The target is a PqqD family protein from Candidatus Competibacteraceae.

Target sequence: MPANSLSFRLCADVRYRQIADEGIVLRQQAGEVLVLNEVGARVVALLDEGLAPPGIVARLAAEFDADPGRLAIDVAGFVAELRAAGVIEEEACS

Starting nanobody, numbered sequentially along the chain: QVQLVETGGGLVQPGGSLRLSCTASGFIEYYKYMTWYRQAPGKQRELVAVIFYTGLMMNYTDSVRGRFTISRDNTKNMVYLQMNSLKPEDTAVYYCNVGGNSSWGQGTQVTVSS

The predicted pose of the binder on its target:
């Protein structure tokens, strides 16, 4: 299934807070704290706003004056990292 | 085999800062994460910080969170540890590594003393 067609949300046990330009992720069940840099925090904020990966890429390309093709690869990799870390999950579709 | 070289250690006063660097002989992009560890005299080596593959997500041991920042630059094949607000308790030899690798470099000594 292409990553571009999937929606994601923060896992129910995750609390997220942006402090300055960093993101702080608390996985409550695991008791784990993860830190996101400026770009990572922006990706999570856009996920939390409901954007799917293609929309996230478009926003980041504009905000950071960056190549959309490279961003698409980086965003897909980061979404995979967030899923593997238990930070986000796929939204169900019917 | 990955060869790891740590630099940037030194003697600083409490409250001071240092930036450690780690170079690797292989491409750091191949590893899912890079780490910094430290070992104080008479103690076991302990994890300090982790940076994941994309460089956008990190984990820190509790005692350094908010003071230390791990980062990576894939184009230079470098990993860094920016250490701020240093305390005497941070005195140790610092080592970098790639995820799960049991081979170590020489490390770099950090000494925080007034």
């Amino acid at each position: 299934m292409p990553a571009n067609s999937l929606s994601f949300r923060l896992c129910a046990d995750v609390r997220y807070r942006q402090i300055a330009d960093e993101g702080i992720v608390l996985r409550q069940q695991a008791g784990e704290v993860l830190v996101l840099n400026e770009v990572g925090a922006r990706v999570v904020a856009l996920l939390d706003e409901g954007l799917a990966p293609p929309g996230i890429v478009a926003r980041l390309a504009a905000e950071f004056d960056a190549d959309p093709g490279r961003l698409a690869i980086d965003v897909a990799g980061f979404v995979a990292e967030l899923r593997a870390a238990g930070v986000i999950e796929e939204e169900a579709c019917s | 085999q990955v060869q790891l070289v740590e630099t940037g250690g030194g003697l600083v006063q409490p409250g001071g800062s240092l930036r450690l660097s780690c170079t690797a002989s292989g491409f750091i992009e191949y590893y899912k994460y890079m780490t910094w560890y430290r070992q104080a005299p008479g103690k076991q080596r302990e994890l300090v910080a982790v940076i994941f593959y994309t460089g956008l997500m990190m984990n820190y041991t509790d005692s350094v969170r908010g003071r230390f920042t791990i980062s990576r630059d894939n184009t230079k094949n470098m990993v860094y540890l920016q250490m701020n607000s240093l305390k005497p308790e941070d005195t140790a030899v610092y080592y970098c590594n790639v995820g799960g690798n049991s081979s170590w470099g020489q490390g770099t000594q950090v000494t925080v003393s007034s």

All structures and binding outcomes here are computed predictions, not laboratory measurements.

Problem: Is predicted binding stronger or weaker with the binder substitutions Leu56Asn/Met57Phe?

Solution: Much weaker, so the starting design stays. In its CDR2 loop, Leu56 rests against target Asn37, Val39, Gly40 and Phe78, and Met57 against target Leu34, Leu36, Glu81 and Ala85. The variant cannot be placed reliably on the target. Added polarity at 56, added bulk at 57, or both may suit this largely nonpolar surface poorly.

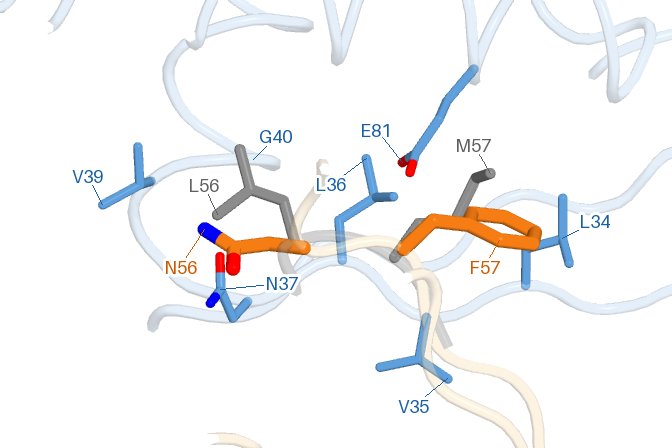
Leu56Asn/Met57Phe laid onto the earlier pose near target Leu34, Leu36, Asn37 and Val39, with old side chains gray, new ones orange and target residues blue. These views use one predicted model apiece and draw its polar contacts as dashes; the description keeps to bonds found in a majority of the models.

Problem: What does Tyr53Asn/Leu56Phe mean for predicted binding?

Solution: Improvement, and this becomes the best design so far. Binder position 53 keeps its backbone hydrogen bond to target Glu81. Phe56 retains leucine's contacts and also reaches target Asp74, while binder Met57 loses target Ala85. The ring may fill its site more fully, but either substitution could be responsible.

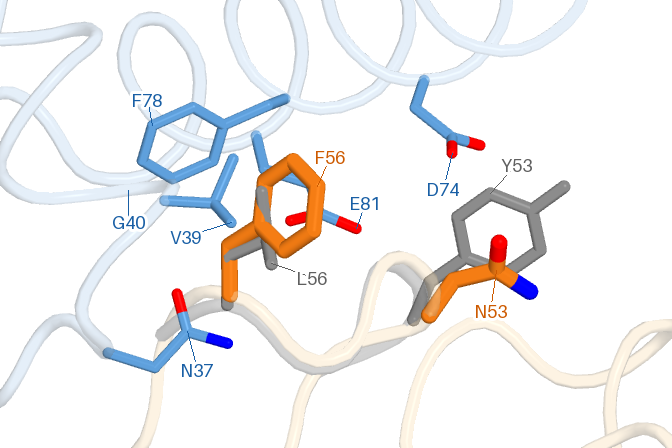
Tyr53Asn/Leu56Phe beside target Asn37, Val39, Asp74, Phe78 and Glu81.

Problem: Is Gly99Asp predicted to help, hurt or be neutral?

Solution: It helps, and is carried forward. Neither residue at this CDR3 position makes lasting contact with the target, so the contacts do not explain the gain.

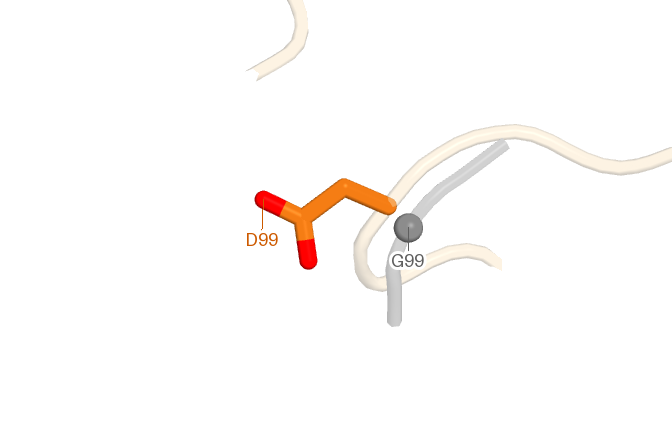
Gly99Asp, with no target residue near enough to draw.

Problem: Is Asn59Ile deleterious to modelled binding?

Solution: No, it is neutral, and Asn59 stays. Isoleucine at this CDR2 position still touches target Leu34 but cannot make asparagine's hydrogen bond to target Glu32, suggesting that the bond is dispensable.

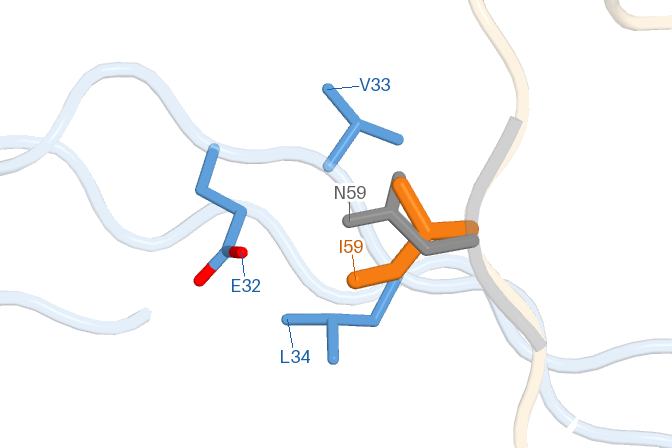
Asn59Ile beside target Glu32, Val33 and Leu34.

Problem: Is the Asn59Leu variant expected to bind more strongly than the best design so far?

Solution: No, about equally, and it is not kept. Leucine trades the hydrogen bond to target Glu32 for simple contact and still meets target Leu34. A second nonpolar side chain thus offers no apparent advantage here.

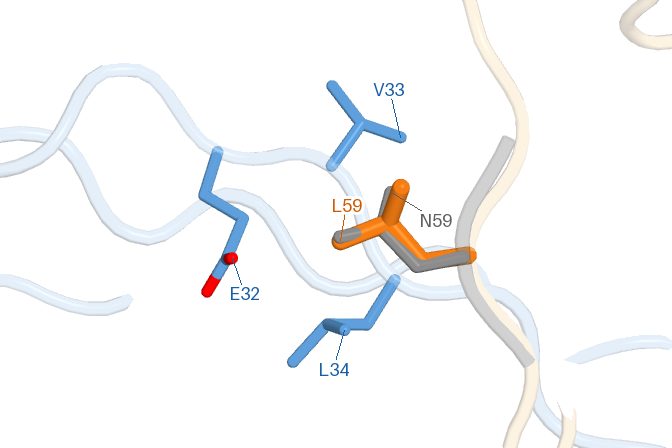
Asn59Leu beside target Glu32, Val33 and Leu34.

Problem: Which word fits the predicted binding of Phe52Leu/Phe56Asn/Asn59Ser, stronger or weaker?

Solution: Weaker, so it is set aside. In CDR2, Leu52 touches target Glu81 as phenylalanine does. Asn56 adds a hydrogen bond to target Asn37 but loses Val39, Gly40 and Asp74. Ser59 gives up the bond to target Glu32 and only grazes Val33 and Leu34. Binder Met57 shifts from target Phe78 to Leu82 and Ala85. Lost nonpolar contact at 56 is a plausible cause, though not an isolated one.

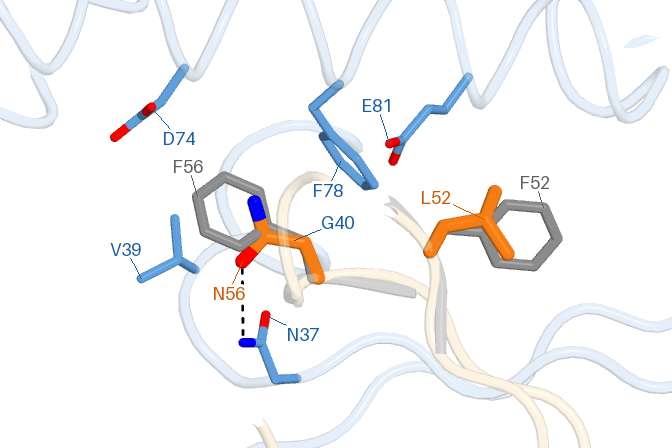
Phe52Leu and Phe56Asn near target Asn37, Val39, Phe78 and Glu81.

Problem: What is the predicted effect of Thr54Ser on binding?

Solution: None, and Thr54 stays in CDR2. Serine keeps both the backbone and side-chain hydrogen bonds to target Glu81 and still touches Phe78, but no longer fits closely against Gly77 and Glu81. Binder Glu29 gains a salt bridge to target Arg70. Threonine's hydroxyl may matter more than its methyl group.

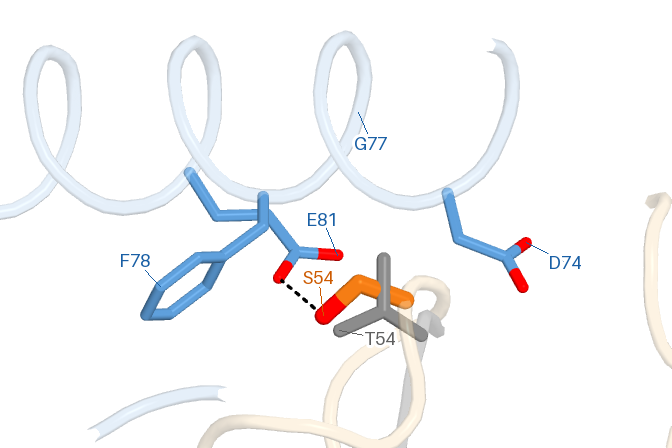
Thr54Ser beside target Asp74, Gly77, Phe78 and Glu81.

Problem: Does Thr54Ser/Met58Leu/Asn59Asp help predicted binding, hurt it or leave it alone?

Solution: It hurts, and is dropped. Ser54 behaves as before, and the Glu29 salt bridge reappears. Leu58 preserves methionine's backbone pairing and contact with target Val35. Asp59 still touches target Leu34 but loses the bond to Glu32, and binder Met57 loses target Leu34. Repulsion between binder Asp59 and target Glu32 could contribute, although Met58Leu cannot be excluded.

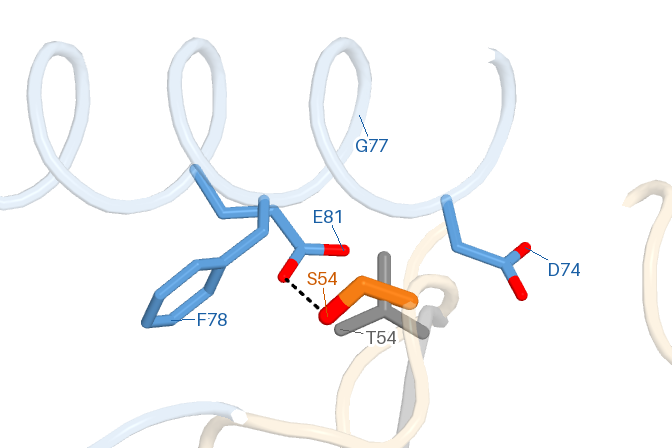
The Thr54Ser substitution of this variant, near target Gly77, Phe78 and Glu81.

Problem: Is Phe52His/Phe56Asn deleterious to computed binding?

Solution: Yes, severely, and the best design so far stands. His52 still meets target Glu81. Asn56 again adds a hydrogen bond to target Asn37 while losing Val39 and Asp74, and binder Met57 loses target Phe78. An extra polar bond seems a poor exchange for nonpolar contact, but His52 may share the blame, and the contacts do not explain the size of the drop.

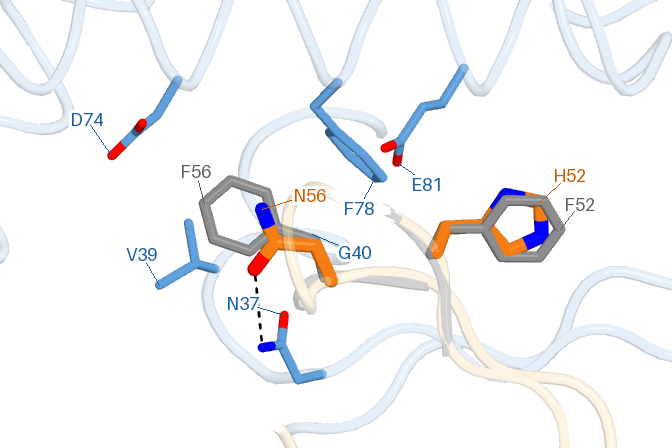
Phe52His/Phe56Asn near target Asn37, Val39, Asp74, Phe78 and Glu81.

Problem: Is Ile28Leu/Gly100Arg a stronger predicted binder than the best design so far?

Solution: No, an equivalent one, and it is not adopted. Positions 28 in CDR1 and 100 in CDR3 have no persistent target contact before or after. Binder Glu29 again pairs with target Arg70, without evident benefit.

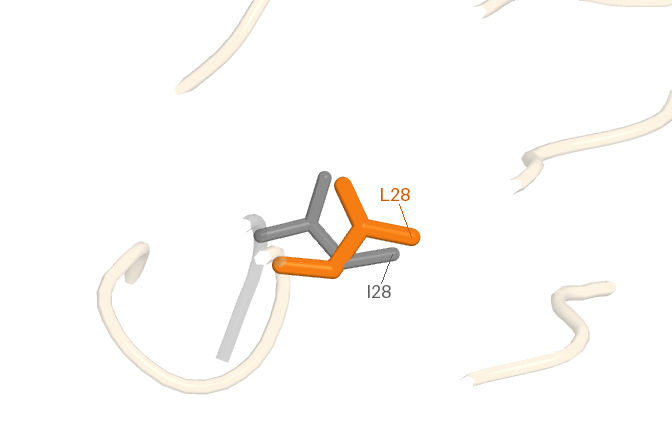
Ile28Leu, with no target residue within drawing range.

Problem: Stronger or weaker: how is Gly55Arg expected to bind?

Solution: Weaker, so Gly55 stays. Arginine keeps the backbone hydrogen bond to target Asn37 and even adds a salt bridge to target Asp74, so the contacts alone do not account for the loss. Glycine may allow a CDR2 backbone shape that is strained in other residues.

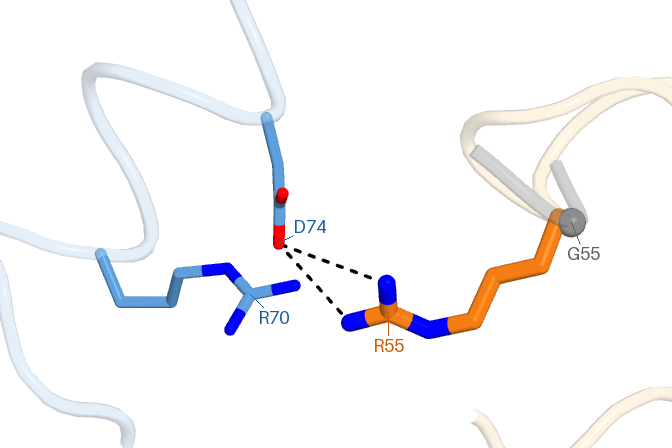
Gly55Arg beside target Arg70 and Asp74.

Problem: Which verdict describes the modelled consequence of Met34Thr/Asn53Lys/Phe56Arg?

Solution: Decline, and none of the three is kept. Binder position 34 in CDR1 remains off the interface, and Lys53 keeps the backbone bond to target Glu81. Arg56 retains the ring's neighbours and forms a salt bridge with target Asp74, while binder Met57 exchanges target Phe78 for Ala85. Placing a charge beside target Val39 and Phe78 may cost more than the bridge returns, though the other substitutions could contribute.

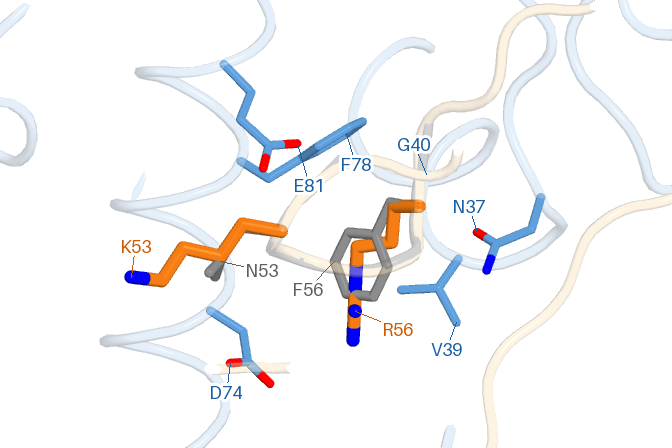
Asn53Lys and Phe56Arg near target Val39, Asp74, Phe78 and Glu81.

Problem: How does Met34Val/Phe52Val/Asn53Arg rate in prediction: helpful, harmful or neutral?

Solution: Helpful, and it becomes the best design so far. Binder Val34 has no lasting target contact, while Val52 keeps the contact and Arg53 the backbone bond with target Glu81. Binder Glu29 gains the bridge to target Arg70, but that also occurs in neutral steps. A positive charge near target Glu81 might help, yet the Lys53 variant fares worse, and no single substitution can be credited.

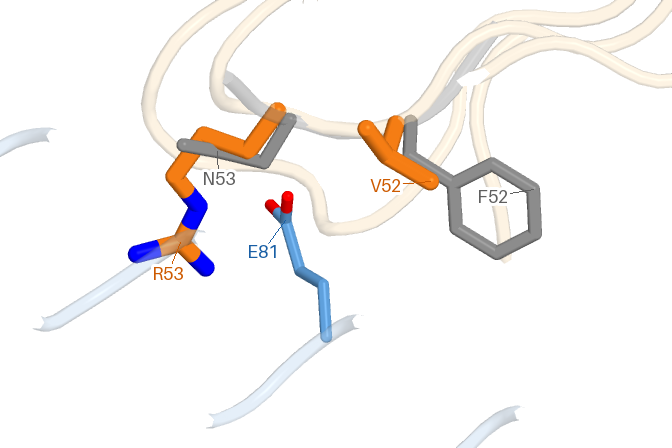
Phe52Val and Asn53Arg beside target Glu81.

Problem: Is Met58Phe predicted to be deleterious to binding?

Solution: Yes, so Met58 stays. Phenylalanine keeps the backbone pairing with target Val35 and adds Leu36 to its contacts with Val35 and Asn37. However, binder Gly55 loses its hydrogen bond to target Asn37, and binder Asn59 switches from target Glu32 to the Val33 backbone. The rigid ring probably nudges CDR2 out of its fit along the target strand.

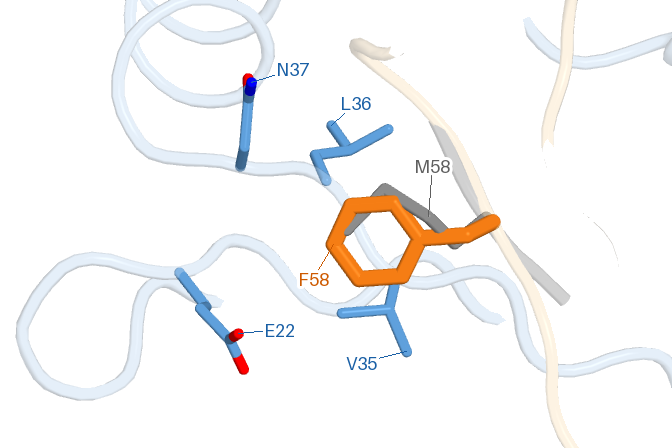
Met58Phe beside target Glu22, Val35, Leu36 and Asn37.

Problem: Does Phe56Leu give stronger computed binding than the best design so far?

Solution: No, about the same, and Phe56 stays. Leucine keeps the backbone pairing with target Asn37 and contact with Val39, Gly40 and Phe78, but no longer lies against Asn37 or Asp74. Either hydrophobic residue seems sufficient. The earlier gain from Tyr53Asn/Leu56Phe may therefore owe something to position 53, though the surrounding sequence now differs.

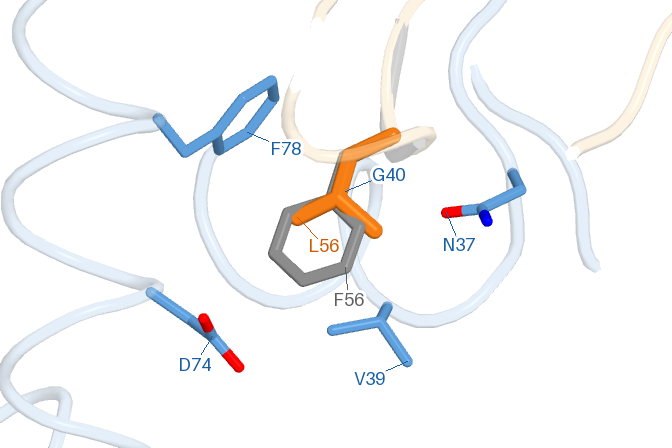
Phe56Leu among target Asn37, Val39, Gly40, Asp74 and Phe78.

Problem: Is the modelled binding of Glu29Gln stronger or weaker?

Solution: Neither; it is about equal, and Glu29 stays. Uncharged glutamine at this CDR1 position loses the salt bridge to target Arg70 and finds no stable replacement, suggesting that the bridge contributes little.

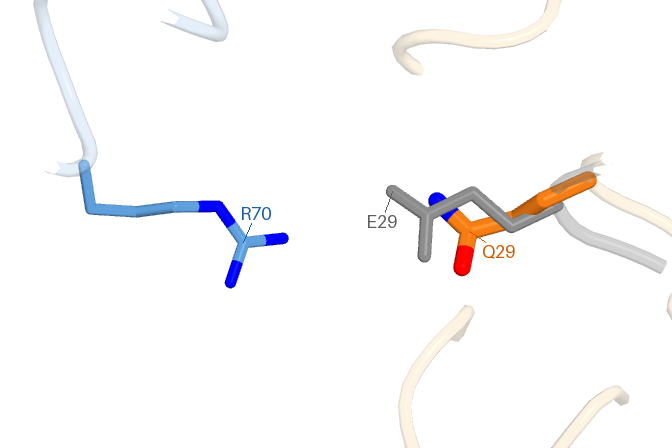
Glu29Gln beside target Arg70.

Problem: What follows for predicted binding from Glu29Gln/Gly55Gln/Phe56Val?

Solution: Decline, and a steep one, so the variant is discarded. No dependable bound arrangement emerges. Beforehand, Glu29 pairs with target Arg70, Gly55 bonds to target Asn37, and Phe56 covers the patch around target Val39 and Phe78. Since Glu29Gln alone is neutral, the likelier causes are the loss of glycine's flexibility, valine's shorter reach, or both.

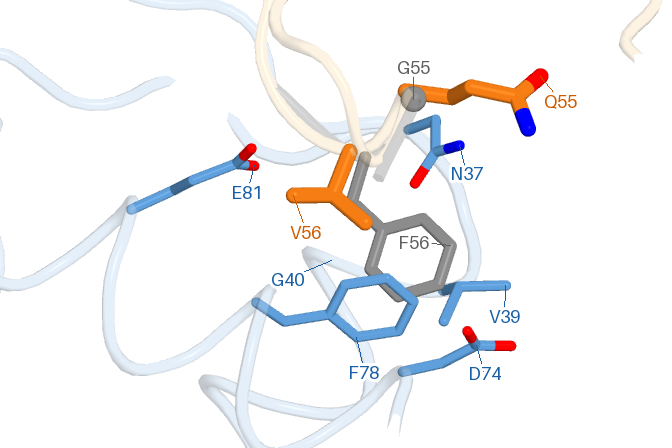
Gly55Gln and Phe56Val near target Asn37, Val39, Asp74 and Phe78.

The best design overall carries Met34Val/Phe52Val/Tyr53Arg/Leu56Phe/Gly99Asp. It is predicted to bind far better than the start, with a confidently modelled interface.

Final sequence: QVQLVETGGGLVQPGGSLRLSCTASGFIEYYKYVTWYRQAPGKQRELVAVIVRTGFMMNYTDSVRGRFTISRDNTKNMVYLQMNSLKPEDTAVYYCNVDGNSSWGQGTQVTVSS

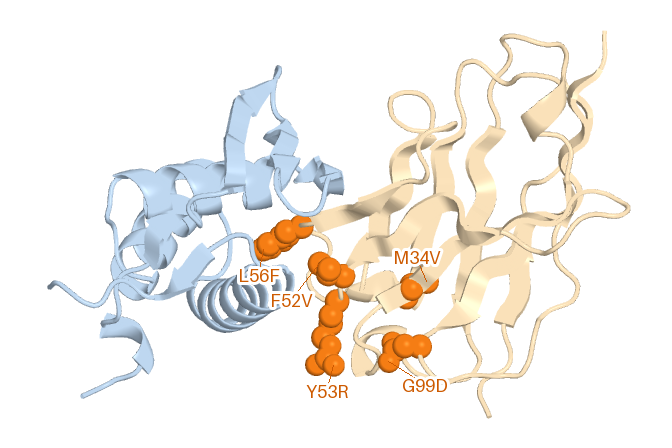
The final complex, with the target pale blue, the binder pale orange and side chains that differ from the start as orange spheres.

The predictions favor a binder whose CDR2 carries the interface, pairing its backbone at 56 and 58 with target Asn37 and Val35. Position 56 suits phenylalanine or leucine against target Val39, Gly40 and Phe78. Binder Met57, never changed alone, covers target Leu34, Leu36, Glu81, Leu82 and Ala85. Target Glu81 is held by the binder backbone at 53 and 54 and by a threonine or serine hydroxyl at 54. Glycine is preferred at 55 and flexible methionine at 58, while 59 accepts asparagine, isoleucine or leucine. Framework Tyr60 and Arg65 extend the contact to target Val35 and Val33. The binder's Val34, Val52 and Arg53 are favored as a set, and Asp99 on its own, for reasons the contacts leave open.

The predictions argue against arginine at 55 and phenylalanine at 58. Less certainly, because these appear only in combinations, they also disfavor polar, charged or short side chains at 56, glutamine at 55, phenylalanine at 57 and aspartate at 59. Overall, they favor preserving the shape and hydrophobic fit of CDR2 over adding salt bridges or hydrogen bonds.